# Mutating a minibinder against trigger factor

The target was trigger factor from Paracoccaceae, possibly a single domain of it.

Target sequence: MNSQDNHQSFIPLKFEDFTECFWNISRQIIDHSQGSQLTFTGRCEVSDGWYRESGQLVLADGQVISSTRRYLWKACTGGVDVHFDDEQFFHRIDLASAASQARHFCDPDDYTVSYDFLQWPVWTSLWRVKGPRKQYKMLSIYRKVEL

Starting binder sequence: MTKKRKKEIEHDGKEYEVELTQLSDDDDDDDTIYELTLTYKHGGSTFSSTVKLPASDDTSIKFFFMDYPGTLIYINFKNLLEEMEKL

Predicted starting complex, target first:
Amino acid sequence: MNSQDNHQSFIPLKFEDFTECFWNISRQIIDHSQGSQLTFTGRCEVSDGWYRESGQLVLADGQVISSTRRYLWKACTGGVDVHFDDEQFFHRIDLASAASQARHFCDPDDYTVSYDFLQWPVWTSLWRVKGPRKQYKMLSIYRKVEL
Amino acid sequence: MTKKRKKEIEHDGKEYEVELTQLSDDDDDDDTIYELTLTYKHGGSTFSSTVKLPASDDTSIKFFFMDYPGTLIYINFKNLLEEMEKL
Repeated sequence: MNSQDNHQSFIPLKFEDFTECFWNISRQIIDHSQGSQLTFTGRCEVSDGWYRESGQLVLADGQVISSTRRYLWKACTGGVDVHFDDEQFFHRIDLASAASQARHFCDPDDYTVSYDFLQWPVWTSLWRVKGPRKQYKMLSIYRKVEL
Repeated sequence: MTKKRKKEIEHDGKEYEVELTQLSDDDDDDDTIYELTLTYKHGGSTFSSTVKLPASDDTSIKFFFMDYPGTLIYINFKNLLEEMEKL
């Protein structure tokens, strides 16, 4: 082992580390198929097994859309299983590492996500979506709401 | 008269439900505020995005669904309002 390990030890997260607080969200969407950018500002909370998110999406032309979404978050060994609200499996978040990647294929589109927890309690997700008629990426930055 | 109207649209091989809800009184059209909701159903799941627009809005709308990580849908509000209120 080299003595210059450039990484600090990462203390694995638990499902409970996301709960009992609100998270401020700053999100940027880059739509490569239309050459445009969208931004979202909002909040989420993980409570009673539900990830609930709400906020405002600003489109490239300045239109503002209120948006809400929710997922079931189920604790599993070393992570979180994320489900759609009808309980169908979506993807898994690995919490044992500072980084987690997952893929979800919805024919003909390929969805990949990368989570980064290295700067906890600031964390990010990056979705990349590629298909015949769409190509975009979506970066979300989560910051804990201070009491 | 009617406060809510629903219609289905197709985008990229998928069907979406558009719901138009009149939020303000039965005043002149210029002052009327509408709530426009786009809903996608996938199996037993429902995903929605909502925007409020005045009746006079002549800009095009793009929806971005975050429940099914990001689907951008383009709707021309003026055309939609005409279709849903034409009789």

All structures and effects on binding were computed with a model rather than measured.

Variant 1. Once threonine 46 to isoleucine and phenylalanine 47 to tyrosine were in the binder's sequence, predicted affinity was higher than at the start. Thr46 had only grazed target Asp85, while Ile46 also brushed target Thr68, Arg69 and Arg70. The ring at position 47 left target Phe84 to rest against Arg69 and Tyr71, more polar neighbours that may suit a tyrosine. Neither mutation was tested alone, and both entered the working design.

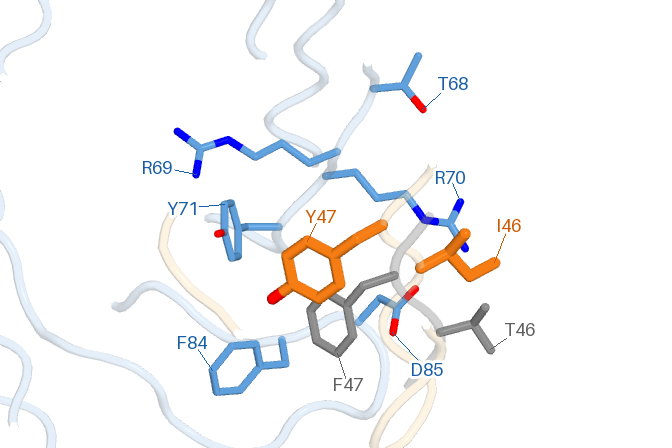
Threonine 46 to isoleucine and phenylalanine 47 to tyrosine, with old side chains gray, new ones orange, and target residues, including Arg69, Tyr71 and Phe84, blue. Throughout, dashed lines are the polar contacts of just the one model drawn; the text goes by what most predictions agree on, which may be fewer bonds.

Variant 2. Consider aspartate 12 to alanine, aspartate 67 to glutamate, tyrosine 68 to proline and glycine 70 to methionine, which together improved predicted binding. Met70 kept the backbone hydrogen bond to target Lys134 and added packing against target Tyr111, Val129, Tyr136 and Met138. Pro68 retained target Phe84, Cys106 and Tyr111 and also reached Phe90. Position 67 kept only its salt bridge to target Arg69, and position 12 lost its bridge to target Arg133. The pose shifted, pairing the backbone of Ile46 with target Thr68 and moving Tyr47 onto target Ile65. The added nonpolar packing plausibly outweighed the lost polar contacts, and all four mutations were carried forward.

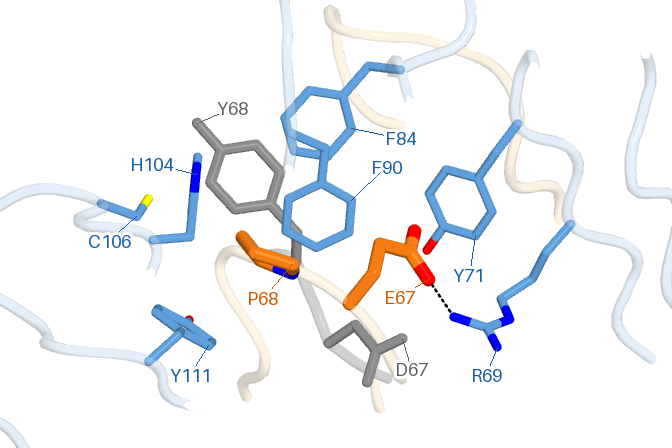
Tyrosine 68 to proline and aspartate 67 to glutamate, with target Arg69, Phe84, Phe90 and Tyr111.

Variant 3. Leucine 38 to valine, histidine 42 to glycine, glycine 44 to serine and serine 45 to glycine in the binder produced far looser predicted binding than the working design. No reliable complex emerged. Previously, His42 had hydrogen-bonded to target Asp86, Gly44 had made backbone bonds to target Arg70 and Asp85, and Ser45 had leaned on target Arg69. Remodelling this turn may have disrupted those contacts.

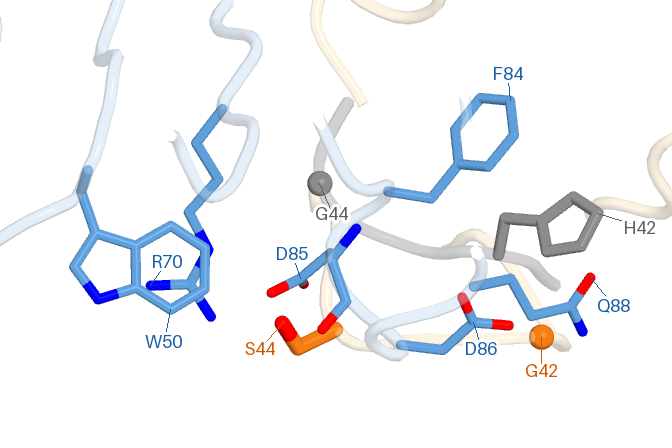
Glycine 44 to serine and histidine 42 to glycine, overlaid on the earlier pose near target Arg70, Asp85 and Asp86.

Variant 4. Glycine 44 to lysine, isoleucine 46 to valine, phenylalanine 64 to methionine and leucine 72 to tyrosine yielded a binder predicted to grip far less firmly than the working design. Its placement was uncertain. Phe64 had sat among target Ile29, Leu38, Leu57 and Tyr136, a hydrophobic patch that flexible methionine might fill less well, though any of the mutations could have contributed.

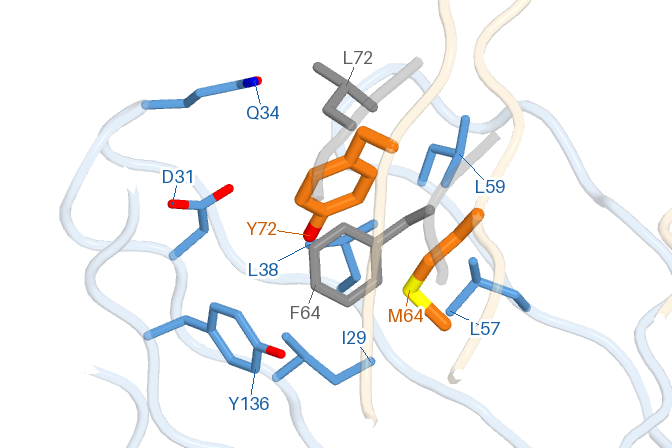
Phenylalanine 64 to methionine and leucine 72 to tyrosine, with target Ile29, Leu38, Leu57 and Tyr136.

Variant 5. Once glycine 44 to serine, serine 45 to glycine, glutamate 67 to aspartate and methionine 70 to isoleucine were introduced, the binder became far weaker in prediction than the working design. The model could not position it dependably. Branched isoleucine may fit poorly where Met70 lay against target Tyr111 and Val129, but the altered turn at Gly44 was an equally plausible cause.

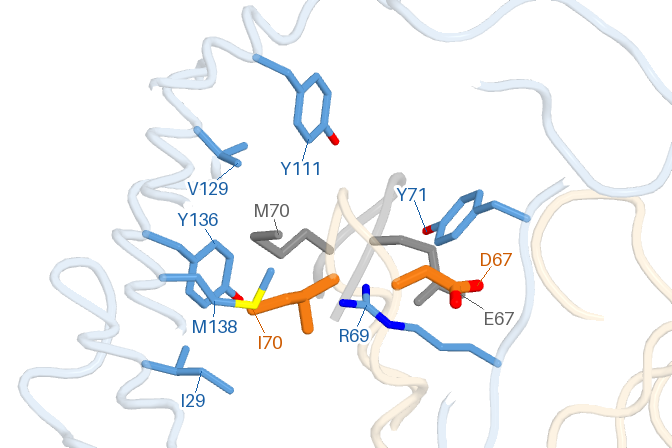
Methionine 70 to isoleucine and glutamate 67 to aspartate, with target Arg69, Tyr111 and Val129.

Variant 6. Predicted affinity following phenylalanine 63 to proline and phenylalanine 64 to threonine fell far below that of the working design, with no trustworthy bound structure. Phe63 had covered target Ile65, and Phe64 the patch around target Leu57. Losing both rings probably removed much hydrophobic burial, and proline, which lacks an amide hydrogen, may also have distorted the binder's strand.

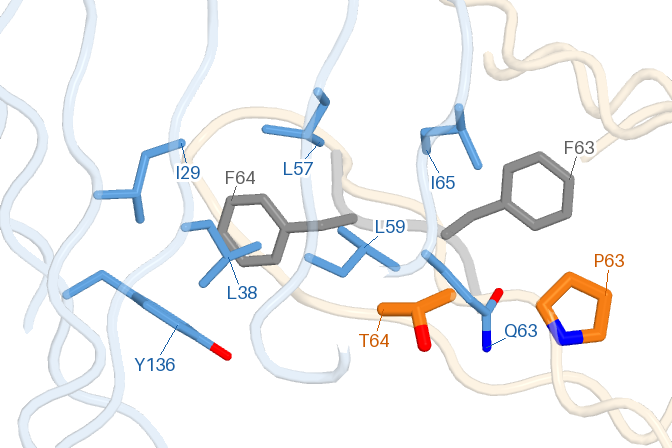
Phenylalanine 63 to proline and phenylalanine 64 to threonine, overlaid on the earlier pose near target Leu57, Ile65 and Tyr136.

Variant 7. With serine 45 to glycine alone in the sequence, predicted affinity was higher than for the working design. Ser45 had packed against target Arg69, whereas Gly45 only skimmed Thr68 and Arg69. Elsewhere, binder Lys62 gained contact with target Leu59, so glycine may have let the binder settle differently. The mutation was kept, and its result suggested that the losses in variants 3 and 5 involved their other mutations.

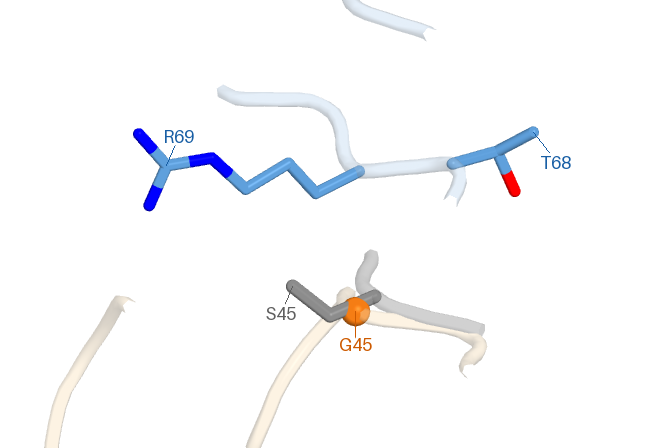
Serine 45 to glycine, with target Thr68 and Arg69.

Variant 8. Consider glycine 44 to asparagine, which greatly worsened predicted binding relative to the working design and left the complex unresolved. Gly44 had been making only light contact with target Thr68, Arg69, Arg70 and Asp85. Its value probably lay in shape, since glycine fits tight spaces and adopts backbone angles that are costly for most residues.

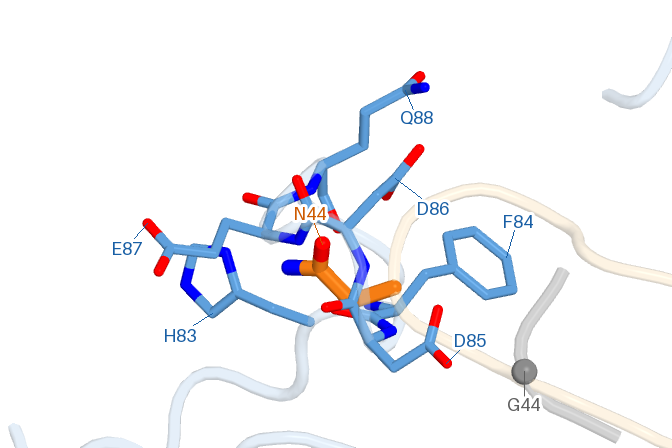
Glycine 44 to asparagine, overlaid on the earlier pose near target Phe84, Asp85 and Asp86.

Variant 9. Leucine 81 to alanine produced much looser modelled binding than the working design. Neither residue at this helix position touched the target steadily, yet binder Lys62 lost its packing against target Gln63, as did binder Met66 against target Leu57. The leucine may have supported the binding face from within the fold.

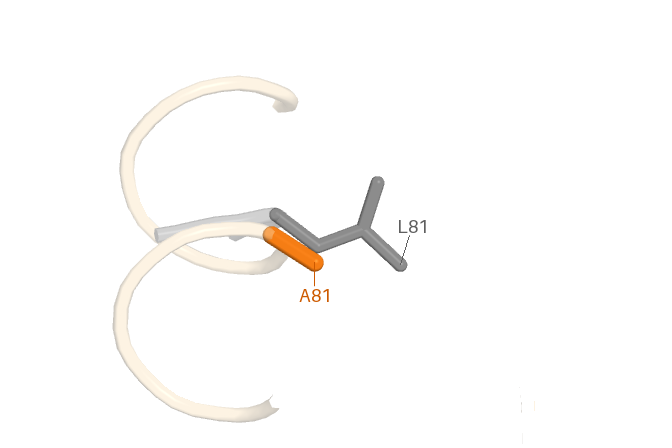
Leucine 81 to alanine, with no target residue close enough to draw.

Variant 10. Aspartate 26 to alanine, leucine 36 to valine, proline 54 to lysine and serine 60 to threonine yielded a binder expected to hold far less firmly than the working design. Only Ser60 had contacted the target, through a backbone hydrogen bond to Gln63, which Thr60 merely grazed. The pose shifted: target Thr68 paired with binder Ser48 instead of Ile46, and binder Tyr47 left target Ile65 and Ser67. The paired strands had apparently slipped in register.

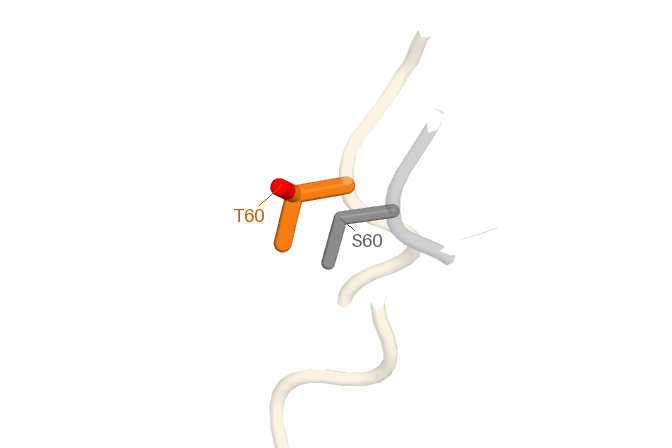
Serine 60 to threonine, with no target residue within drawing range.

Variant 11. Once glycine 43 to aspartate, glycine 45 to methionine, phenylalanine 64 to methionine and proline 69 to valine were introduced, the binder was predicted to be far weaker than the working design, with no convincing placement. Aspartate at 43 might have repelled target Asp85, and losing Pro69 might have loosened a backbone bonded to target Tyr111 and Lys134. The Phe64 ring and Gly45 were also gone, so no single cause could be assigned.

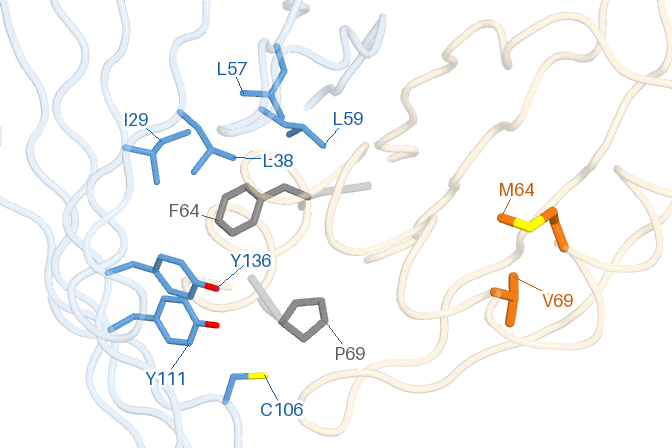
Phenylalanine 64 to methionine and proline 69 to valine, overlaid on the earlier pose near target Leu57, Tyr111 and Tyr136.

Variant 12. Computed affinity following glycine 44 to asparagine and asparagine 76 to aspartate decreased sharply from that of the working design, and no reliable pose was found. Binder Asn76 had made no lasting target contact. As variant 8 showed, replacing Gly44 with asparagine was enough to produce such a loss.

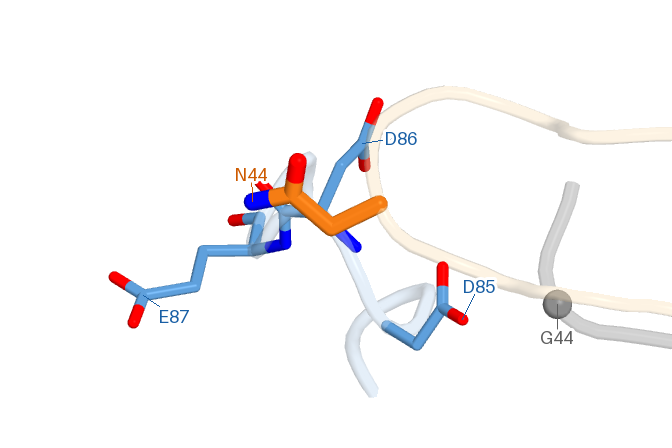
Glycine 44 to asparagine, overlaid on the earlier pose near target Asp85, Asp86 and Glu87.

Variant 13. Once lysine 14 to leucine and serine 48 to histidine were in the sequence, predicted affinity was far lower than for the working design. Lys14 had hydrogen-bonded to the backbone of target Asp107, which a leucine side chain cannot do, and Ser48 had paired backbones with target Ser66. Neither replacement held a steady contact. Binder His42 gained target Phe84, but Pro68 lost target Cys106 and Met70 its bond to target Lys134, suggesting a wider disturbance.

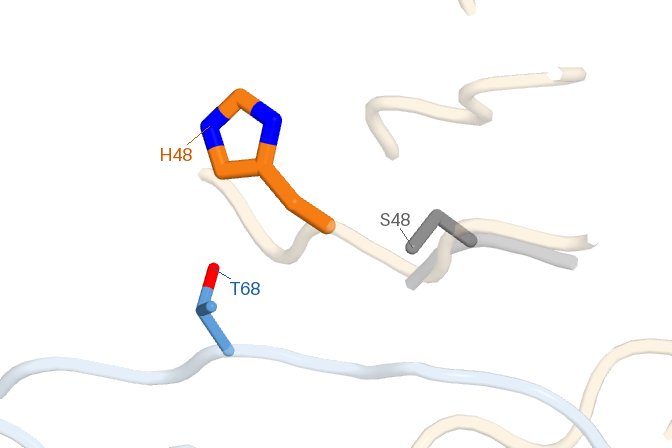
Serine 48 to histidine near target Thr68, with the old binder overlaid on the new pose.

Variant 14. Consider serine 60 to threonine, isoleucine 61 to valine, glutamate 67 to aspartate and methionine 70 to proline, which left predicted binding far worse than in the working design. The bound arrangement was uncertain. Proline probably could not match methionine's reach across target Tyr111, Val129, Tyr136 and Met138, although the mutations beside target Gln63 and Arg69 may also have mattered.

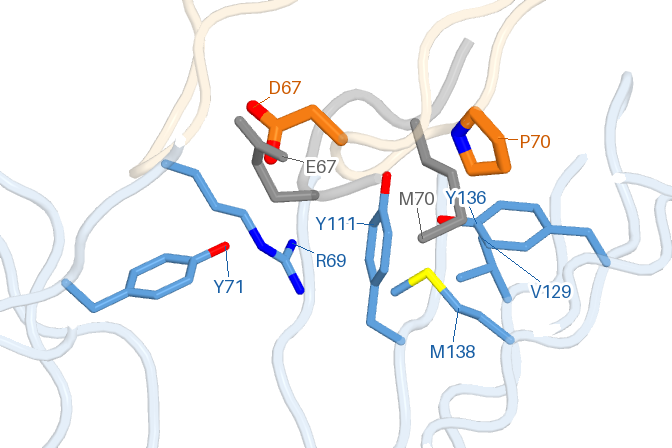
Methionine 70 to proline and glutamate 67 to aspartate, with target Arg69, Tyr111, Tyr136 and Met138.

Variant 15. Serine 60 to threonine by itself produced far looser predicted binding than the working design. The backbone hydrogen bond to target Gln63 disappeared, along with the bond from Lys14 to target Asp107 and the packing of Lys62 and Met66 against target Gln63 and Leu57, respectively. One added methyl group apparently unsettled the strand, and it may have contributed in variants 10 and 14.

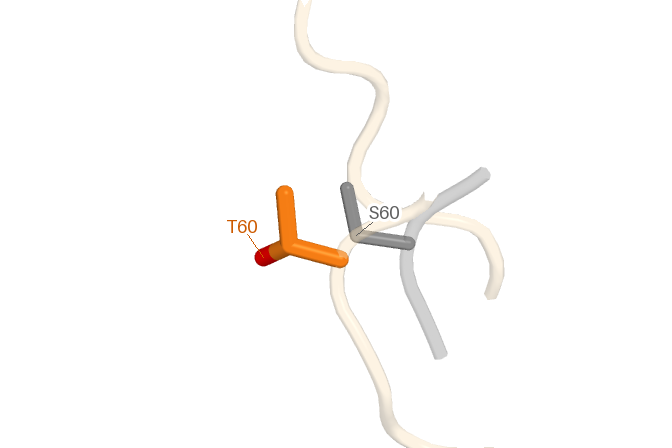
Serine 60 to threonine, with no target residue near enough to show.

Variant 16. Isoleucine 33 to glutamate and leucine 87 to glutamine yielded a binder predicted to grip more firmly than the working design. Neither position had a steady target contact before or after, so the contacts did not explain the gain. Polar side chains may simply have suited these sites better. Both mutations were carried forward.

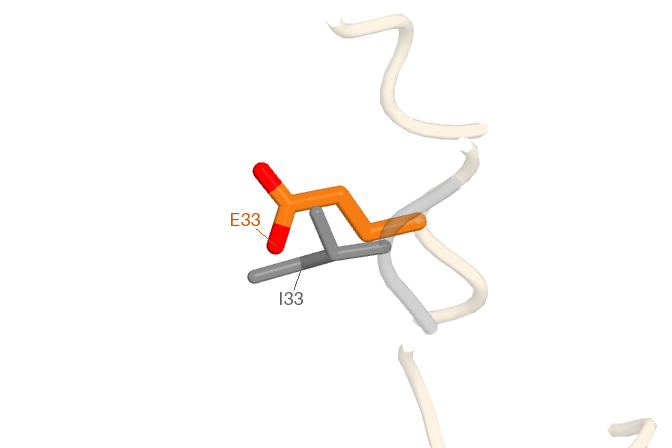
Isoleucine 33 to glutamate, with no target residue close enough to draw.

Variant 17. Once leucine 72 to tryptophan was introduced, the modelled binder became far weaker than the working design and could not be placed with confidence. Leu72 had only brushed target Tyr136. That light contact need not have meant spare room, and the bulky indole may have crowded the interface or the binder's own fold.

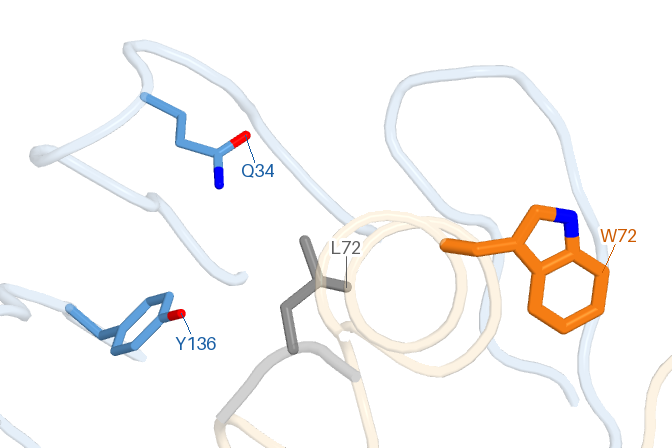
Leucine 72 to tryptophan, overlaid on the earlier pose near target Gln34 and Tyr136.

Variant 18. Predicted affinity following glycine 44 to asparagine, now in the updated working design, decreased steeply, again without a dependable complex. In this background Gly44 had paired backbones with target Arg70. Every variant placing serine, lysine or asparagine here fared badly, consistent with a turn that needs glycine, although only asparagine was tested alone.

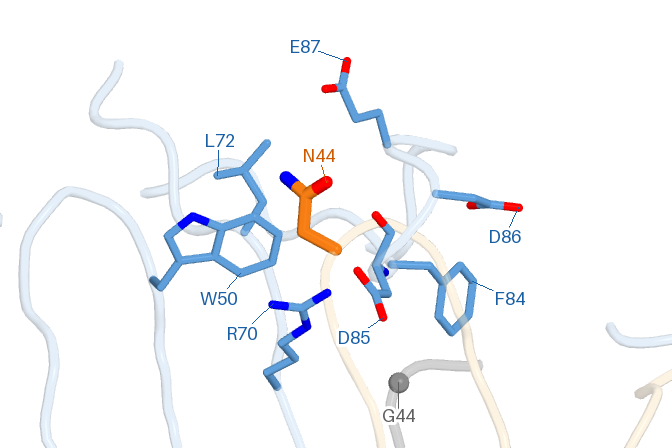
Glycine 44 to asparagine, overlaid on the earlier pose near target Arg70, Phe84 and Asp85.

The best design overall was variant 16, which also carried the mutations of variants 1, 2 and 7 and was predicted to bind far better than the start.

Final binder sequence: MTKKRKKEIEHAGKEYEVELTQLSDDDDDDDTEYELTLTYKHGGGIYSSTVKLPASDDTSIKFFFMEPPMTLIYINFKNLLEEMEKQ

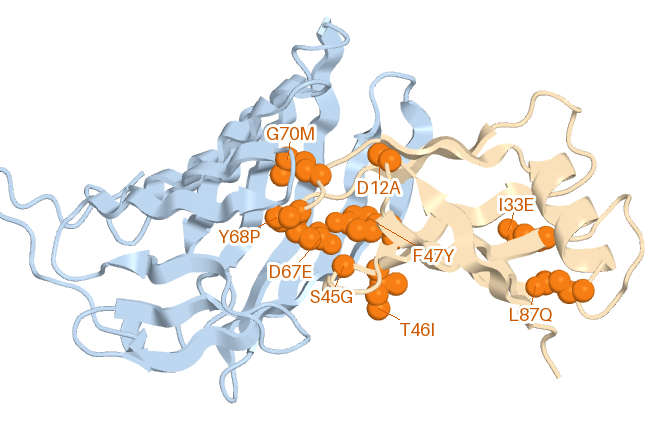
The whole final complex, with the target pale blue, the binder pale orange and side chains that differ from the start as orange spheres.

The predictions favored a binder that paired its backbone with a target strand, joining Gly44, Ile46 and Ser48 to target Arg70, Thr68 and Ser66. Glycine was preferred at 44 and 45, while aromatic Tyr47 lay across target Ile65, Ser67 and Arg69.

They also favored broad nonpolar coverage: the rings of Phe63 and Phe64 on target Ile65 and the Leu57 patch, flexible Met66 against target Ile29 and Phe40, compact Pro68 against target Phe84 and Phe90, and long, unbranched Met70 against target Val129 and Tyr136. Polar links completed the interface, with salt bridges from Lys62 and Glu67 to target Asp61 and Arg69, a hydrogen bond from Lys14 to target Asp107, and backbone bonds from Pro69 and Met70 to target Tyr111 and Lys134. Most of these preferences rested on modelled contacts and grouped mutations.

The clearest things to avoid, each predicted to be very costly alone, were asparagine at binder position 44, threonine at 60, tryptophan at 72 and alanine at 81. None of the residues they replaced packed extensively against the target, so the predictions appeared to favor preserving the binder's shape as well as its contacts.